# Shaping a nanobody against a ribosomal RNA methyltransferase

The target was ribosomal RNA large subunit methyltransferase H from Actinomycetota, possibly just one domain of it, and the binder was a nanobody of 113 residues. All structures here were computed rather than measured, so every effect on binding is a prediction.

Target sequence: MSKKSRPLCDHYVSLLRPYANIDIREIDGAPPSEGVEQAVIREGAAILRRIRPGALVVALDRTGREFHSVEFSLFLAEQKLHGVSDFQFILGGAFGLDARVLAAANLVWSLSLLTFPHQLARVIVLEQLYRAIRIERGEPYHY

Starting nanobody: DVQLVESGGGLVQPGGSLRLSCAASESIPSYISMAWYRQGPGEQRELVAVILSTGRTRYADSVKGRFTISRDNAKNMVYLLMSNLRPEDTAVYYCNRSGKPPWGQGTQVTVSS

A model of the two together, with the target as the first chain:
Amino acid sequence: MSKKSRPLCDHYVSLLRPYANIDIREIDGAPPSEGVEQAVIREGAAILRRIRPGALVVALDRTGREFHSVEFSLFLAEQKLHGVSDFQFILGGAFGLDARVLAAANLVWSLSLLTFPHQLARVIVLEQLYRAIRIERGEPYHY
Amino acid sequence: DVQLVESGGGLVQPGGSLRLSCAASESIPSYISMAWYRQGPGEQRELVAVILSTGRTRYADSVKGRFTISRDNAKNMVYLLMSNLRPEDTAVYYCNRSGKPPWGQGTQVTVSS
Repeated sequence: MSKKSRPLCDHYVSLLRPYANIDIREIDGAPPSEGVEQAVIREGAAILRRIRPGALVVALDRTGREFHSVEFSLFLAEQKLHGVSDFQFILGGAFGLDARVLAAANLVWSLSLLTFPHQLARVIVLEQLYRAIRIERGEPYHY
Repeated sequence: DVQLVESGGGLVQPGGSLRLSCAASESIPSYISMAWYRQGPGEQRELVAVILSTGRTRYADSVKGRFTISRDNAKNMVYLLMSNLRPEDTAVYYCNRSGKPPWGQGTQVTVSS
């Protein structure tokens, strides 16, 4: 994790702690000499092994669905009302996510058409989760 | 629970074409990805194609250029157009929304001369 990204990740994890248990797991990236296709396949297999039964799986990919912040908050709240208590967010490495991971996801979510470094995307996801909780609870944060 | 029913399989000669259909029992949320998988004799189930809610598609290398996945959300349908079929495409084909049980009964595709 980048020195600049780690304090921000820790910040939002701390803000989320009263509302949720946050567990961040990192998967080793492919060696630089490995081809793009093989890297994606290897990383995808590792991700698939770690998908929890019963979790709502959200895969991050530019080709997915975009949400306004209020929409995302409502989506999460609706899933919780339907009994979902475990959410699993998957961020790909430098080359994106394997098709098998995209097929396994319940939602493919696009943060933006822009490309972000993995470490920054993690911060954005955490911040958006916190924002969604504040919106749901009617608490000042989203303006 | 949404039920998915596959149809359109059959016996075809190598080089032939088939169009598989997947009917959903109720509306599938527009953000859900849909996929076709297949399982050949004695093999594990494998991903064939996925179509995202945005219409973007991904394919297994073994079928690129020959198969086309599509969806019609208004009709709750997913399709797989298969062309230039080969004996190794022989399998039971399944439609699925998250790669997890429950699986439908599937539709048999047999490519044989």

Numbering runs sequentially along each chain, not by an antibody scheme. Residues belong to the nanobody unless identified as the target's.

At the start, framework Leu47 and CDR2 Val50 rested on a target helix, both touching its Ala103. Also in CDR2, Leu52 packed against target Thr63 and Val108, Thr54 hydrogen-bonded to the backbone of that threonine, and Arg58 formed a salt bridge with target Asp61. In CDR1, Ser30 hydrogen-bonded to target Arg65, Tyr31 lay against target Phe75 and Leu107, and Ile32 met target Asn106. The nanobody's own Asp61 sat near a like charge, target Glu37.

Each candidate was made from, and compared with, the working design: the best one up to that point.

## 1. Ser33His and Arg58Glu

Ser33 in CDR1 grazed target Leu102 and Val108. Besides its salt bridge, Arg58 hydrogen-bonded to the backbone of target Leu97 and packed against target Ala99 and Leu102.

The candidate ranked worse and was dropped, with no reliable binding pose. Glutamate may have been repelled by target Asp61, or histidine may have been too bulky.

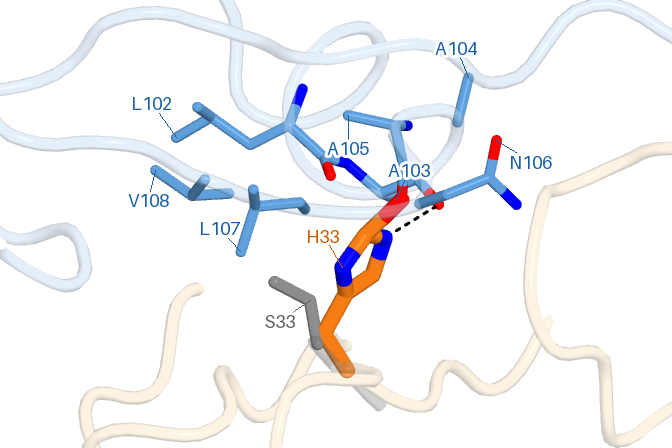
Ser33His beside target Leu102 to Val108, with the old side chain gray, the new one orange and target residues blue. Throughout, dashed lines are the polar contacts of just the one model drawn; the text counts only contacts that most of the models share.

## 2. Arg58Leu and Arg97Ile

Arg58 offered both a charge and a packing surface, whereas Arg97 in CDR3 had no lasting contact with the target.

Predicted binding was essentially unchanged, and the working design stayed. Leu58 lost the polar bonds but still packed against target Ala99 and Leu102, while Ile97 found no steady partner. Nonpolar contact may therefore supply much of what position 58 contributes.

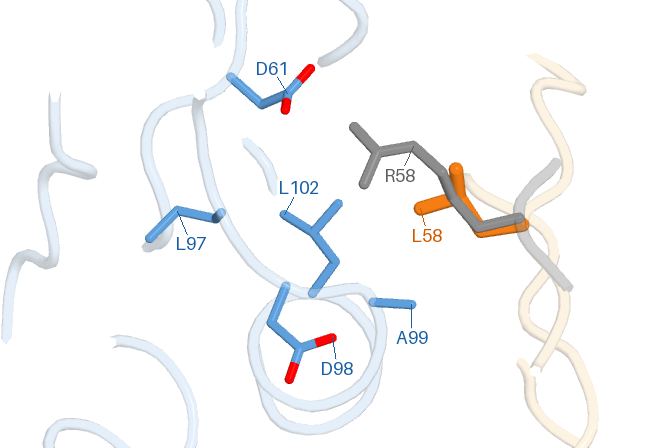
Arg58Leu with target Asp61, Leu97, Ala99 and Leu102.

## 3. Arg56Ser

Arg56 in CDR2 lay against Thr63 in a target loop.

The modelled interface improved greatly, and this candidate became the working design. Ser56 only brushed the threonine, but Arg58 gained a hydrogen bond to it. Removing a long side chain probably gave its neighbour room to settle. A residue can touch the target and still be a liability.

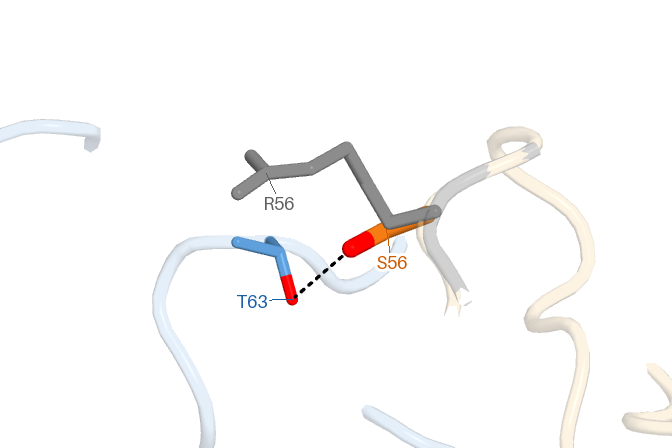
Arg56Ser next to target Thr63.

## 4. Ile32Glu and Ser98Ala

Ile32 now made only glancing contact with target Asn106. Ser98 in CDR3 hydrogen-bonded to that asparagine and to the backbone of target Ala105, and shared a backbone-to-backbone hydrogen bond with target Ala103.

The result was a predicted gain, and both mutations were carried forward. Glu32 also just skimmed the asparagine, and Ala98 retained only the backbone-to-backbone bond. These contacts do not explain the gain, and neither mutation can be credited alone.

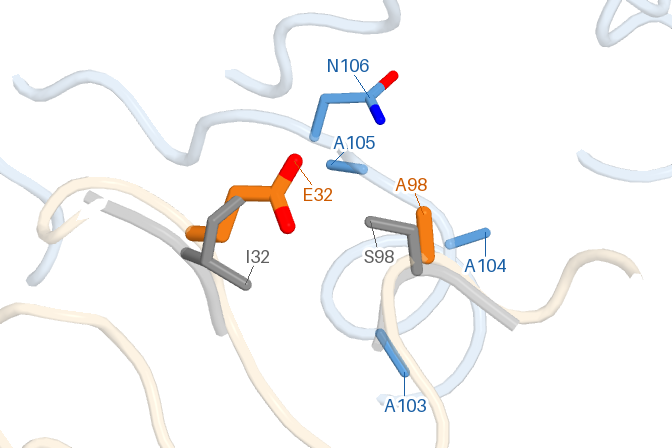
Ser98Ala and Ile32Glu beside target Ala103 to Asn106.

## 5. Ser30Leu and Ala98Val

Ser30 by now touched target Arg65 only lightly, while Ala98 held its backbone bond to target Ala103.

Predicted binding was sharply reduced, so neither mutation was kept. No dependable pose emerged. Where two backbones approach closely, a branched valine may not fit, although Leu30 could also have been responsible.

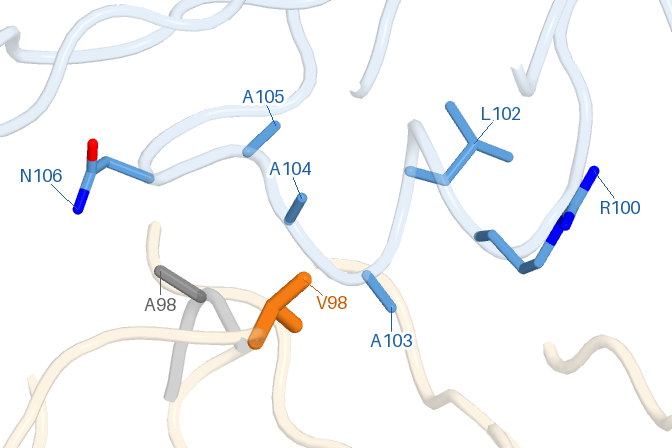
Ala98Val, overlaid on the earlier design's pose, with target Arg100 and Leu102 to Asn106.

## 6. Ser33Pro and Lys100Arg

Ser33 brushed target Leu102, Ala105, Asn106 and Val108. Lys100 in CDR3 hydrogen-bonded to the backbone of target Ala55.

This pair ranked better and entered the working design. Pro33 packed against target Ala105 and Asn106, while Arg100 hydrogen-bonded to target Asn106 and the backbone of target Ala104. Proline may have steadied CDR1, and arginine's forked tip can serve two acceptors at once. Either or both could account for the gain.

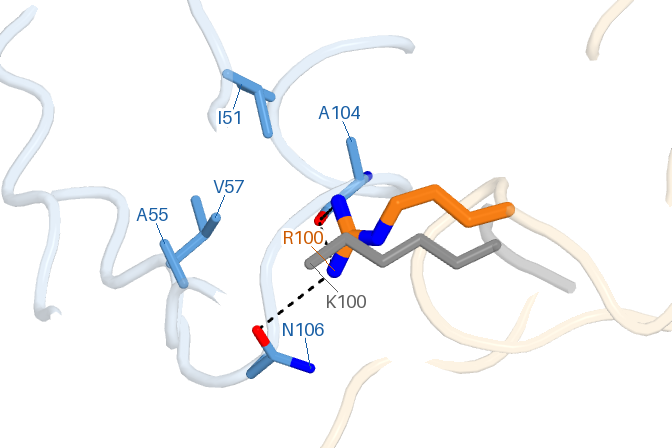
Lys100Arg among target Ile51, Ala55, Val57, Ala104 and Asn106.

## 7. Tyr31Gln and Ser56Asn

Tyr31 packed against target Phe75, Asn106 and Leu107 and hydrogen-bonded to target Gln79. Ser56 lay at the edge of target Thr63.

A large predicted loss followed, and the pair was discarded. The nanobody could not be placed with confidence. Glutamine can form hydrogen bonds but lacks the broad ring that covered this largely hydrophobic patch, a plausible cause, though Asn56 may have contributed.

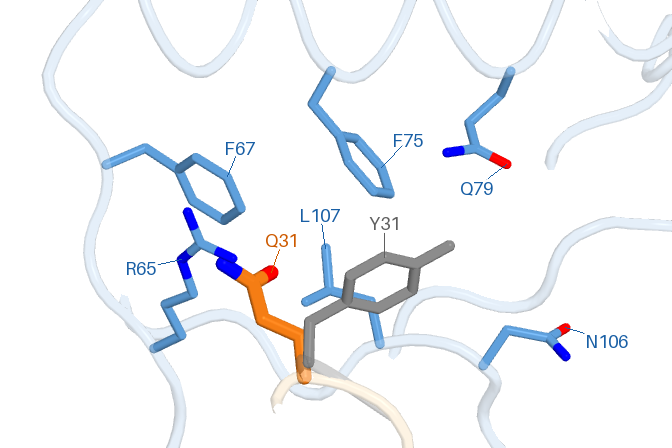
Tyr31Gln, overlaid on the earlier design's pose, with target Phe75, Gln79, Asn106 and Leu107.

## 8. Glu32Phe and Leu52Ser

In the working design, Glu32 now both packed against and hydrogen-bonded to target Asn106. Leu52 spanned target Thr63 and Val108.

The candidate ranked far worse and was set aside, without a trustworthy pose. Phenylalanine cannot make the side-chain hydrogen bond, and serine is too short and polar to replace leucine's packing, so either could have undermined the fit.

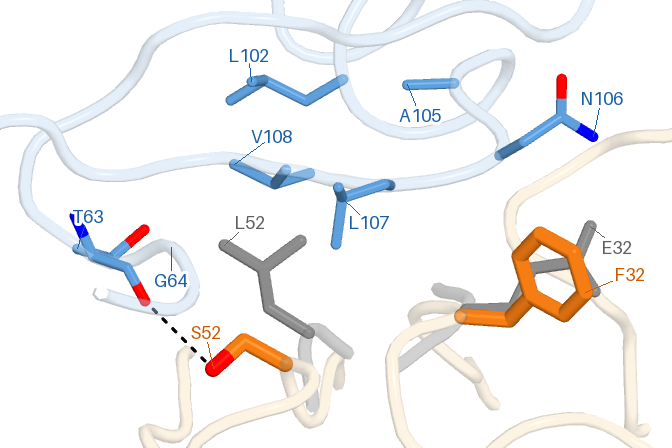
Leu52Ser and Glu32Phe with target Thr63, Asn106, Val108 and their neighbours.

## 9. Ser56Glu

Ser56 had only marginal contact with target Thr63.

With glutamate, predicted affinity was lower, and serine stayed. Glu56 packed against the threonine, as the original arginine had. Since long side chains of both charges fared worse than serine, size was probably more important than charge here.

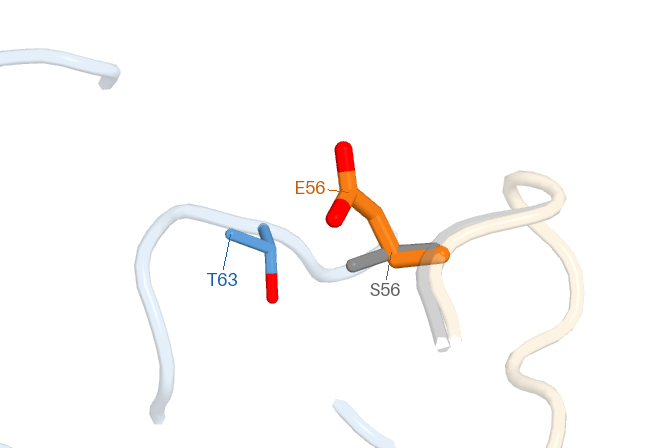
Ser56Glu next to target Thr63.

## 10. Ala98Met and Gly99Lys

Ala98 was bonded through its backbone to target Ala103, and neighbouring Gly99 skimmed target Ala103 and Ala104.

The modelled interface deteriorated badly, and both mutations were rejected. Met98 packed against target Asn106 but lost the backbone bond, and Lys99 merely grazed target Leu48 and Ala103. Glu32 lost its hydrogen bond to the asparagine, and Arg100 lost both of its bonds to the target. The added bulk seems to have displaced CDR3.

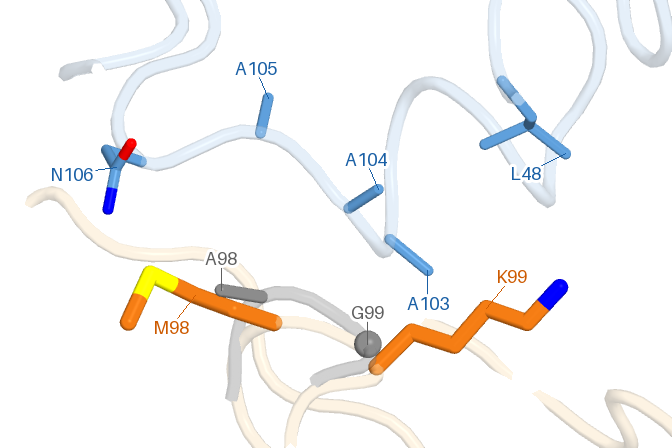
Ala98Met and Gly99Lys with target Leu48 and Ala103 to Asn106.

## 11. Ser53Pro and Gly99Tyr

Ser53 in CDR2 lightly touched target Arg65, and Gly99 lay close to the end of the target helix.

Predicted affinity was much lower, leaving the working design in place. There was no convincing pose to inspect. Proline may have distorted CDR2, or tyrosine may have crowded CDR3.

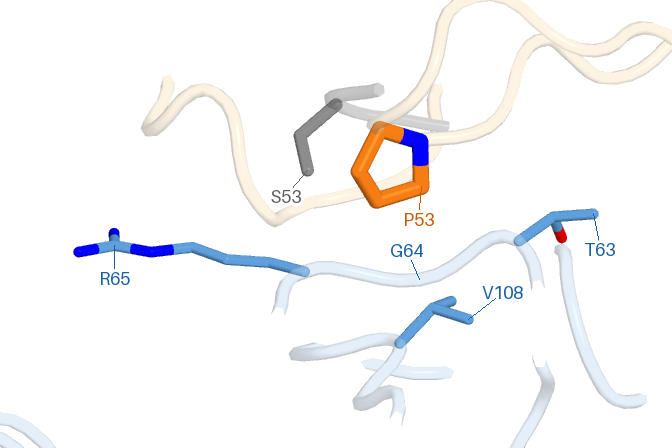
Ser53Pro near target Thr63, Gly64, Arg65 and Val108.

## 12. Pro33Val and Gly99Glu

Pro33 rested on target Ala105 and Asn106, while Gly99 just reached target Ala103 and Ala104.

Predicted binding was reduced, and the candidate was not kept. Val33 packed against target Val108 instead, and Glu99 against target Ala104. Ser56 gained a hydrogen bond to target Thr63, and Ala98 gained packing on target Asn106. However, Glu32 lost its hold on that asparagine and Ala98 lost its backbone bond. The new contacts apparently did not compensate.

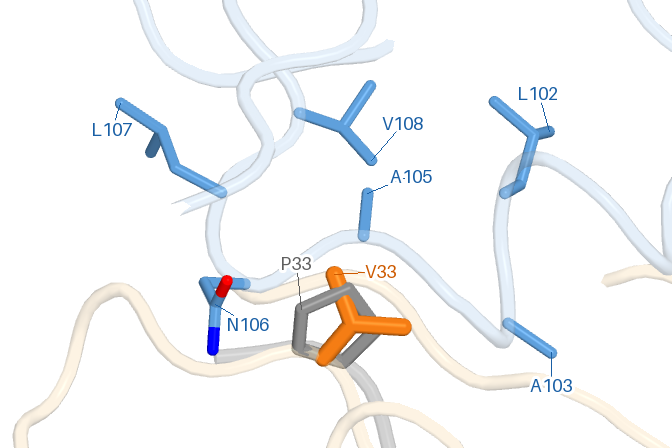
Pro33Val with target Leu102, Ala103 and Ala105 to Val108.

## 13. Val50Ile and Arg100Thr

Val50 packed against target Ala103, and Arg100 linked target Asn106 with the backbone of target Ala104.

This candidate ranked far worse and was dropped. Its pose was uncertain. Threonine is probably too short to reach arginine's partners, although isoleucine's extra carbon could also have pressed on the helix.

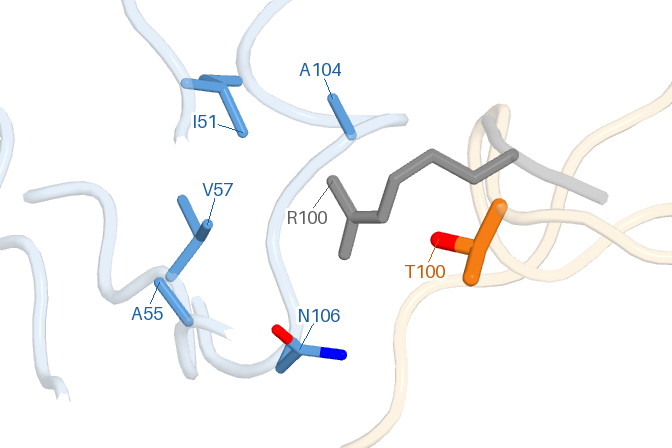
Arg100Thr, overlaid on the earlier design's pose, with target Ala55, Val57, Ala104 and Asn106.

## 14. Leu52Ser and Arg100Ile

Leu52 supplied packing against target Thr63 and Val108, and Arg100 supplied hydrogen bonds to target Ala104 and Asn106.

The predicted loss was large, and the working design stood. No reliable pose was found. Serine gives up nonpolar surface and isoleucine has no side-chain donor, so two separate anchors were probably weakened. Both mutations are suspects, since neither was tested alone.

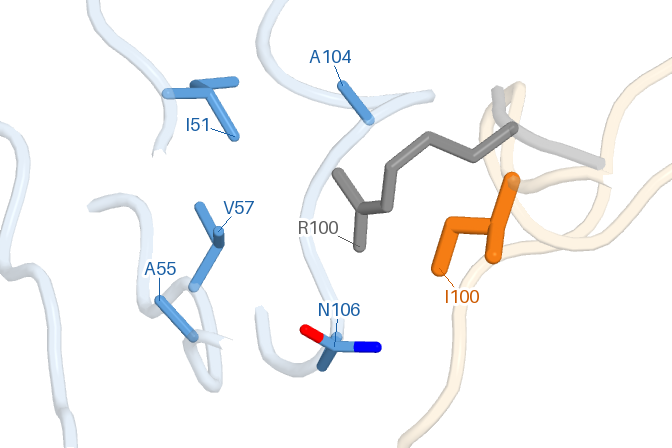
Arg100Ile, overlaid on the earlier design's pose, with target Ala55, Val57, Ala104 and Asn106.

## 15. Ser53Gln

Ser53 sat at the fringe of the interface, brushing target Arg65.

Glutamine ranked worse, so serine was retained. Gln53 made the same faint contact, which leaves the loss unexplained.

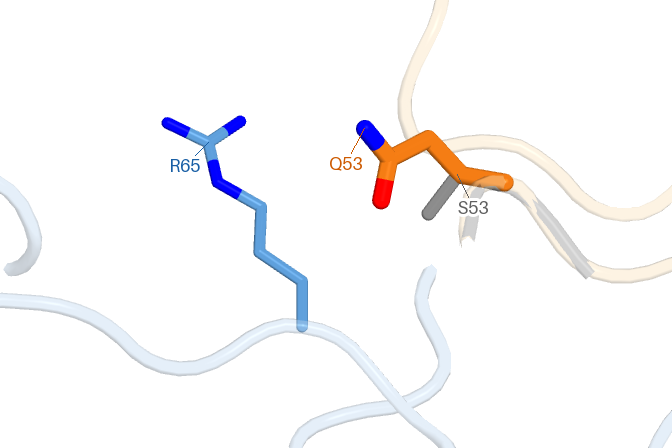
Ser53Gln next to target Arg65.

## The final design

The best design overall was candidate 6, carrying Ile32Glu, Ser33Pro, Arg56Ser, Ser98Ala and Lys100Arg. It ranked far better than the start, and its interface was predicted with confidence.

Final nanobody: DVQLVESGGGLVQPGGSLRLSCAASESIPSYEPMAWYRQGPGEQRELVAVILSTGSTRYADSVKGRFTISRDNAKNMVYLLMSNLRPEDTAVYYCNRAGRPPWGQGTQVTVSS

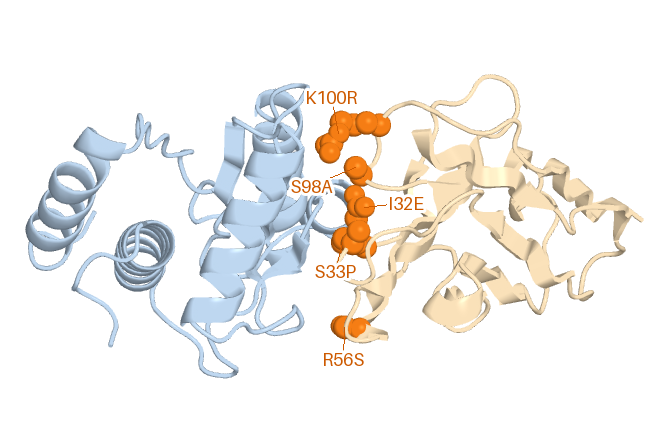
The whole final complex, with the target pale blue, the nanobody pale orange and side chains that differ from the start as orange spheres.

## What this target wants from a binder

The predictions favor a close fit along the target's stretch from Ala99 to Val108. Its Asn106 was a hub, met by hydrogen bonds from Glu32 and Arg100 and by packing from Pro33. Small residues at 98 and 99 appeared to preserve the backbone bond to target Ala103.

Around that core, the models favor an aromatic residue at 31 for target Phe75 and Leu107, and a hydrophobic one at 52 for target Thr63 and Val108. Leu47 and Val50 covered the helix, and Thr54 held the backbone of target Thr63. Position 58 accepted arginine or leucine, both able to pack against target Ala99 and Leu102.

The clearest single-mutation evidence favors serine over long side chains at 56, and over glutamine at 53. Paired mutations argue, less decisively, against bulk at 98 and 99, an acid at 58, loss of the ring at 31, serine at 52, and short or nonpolar replacements for Arg100.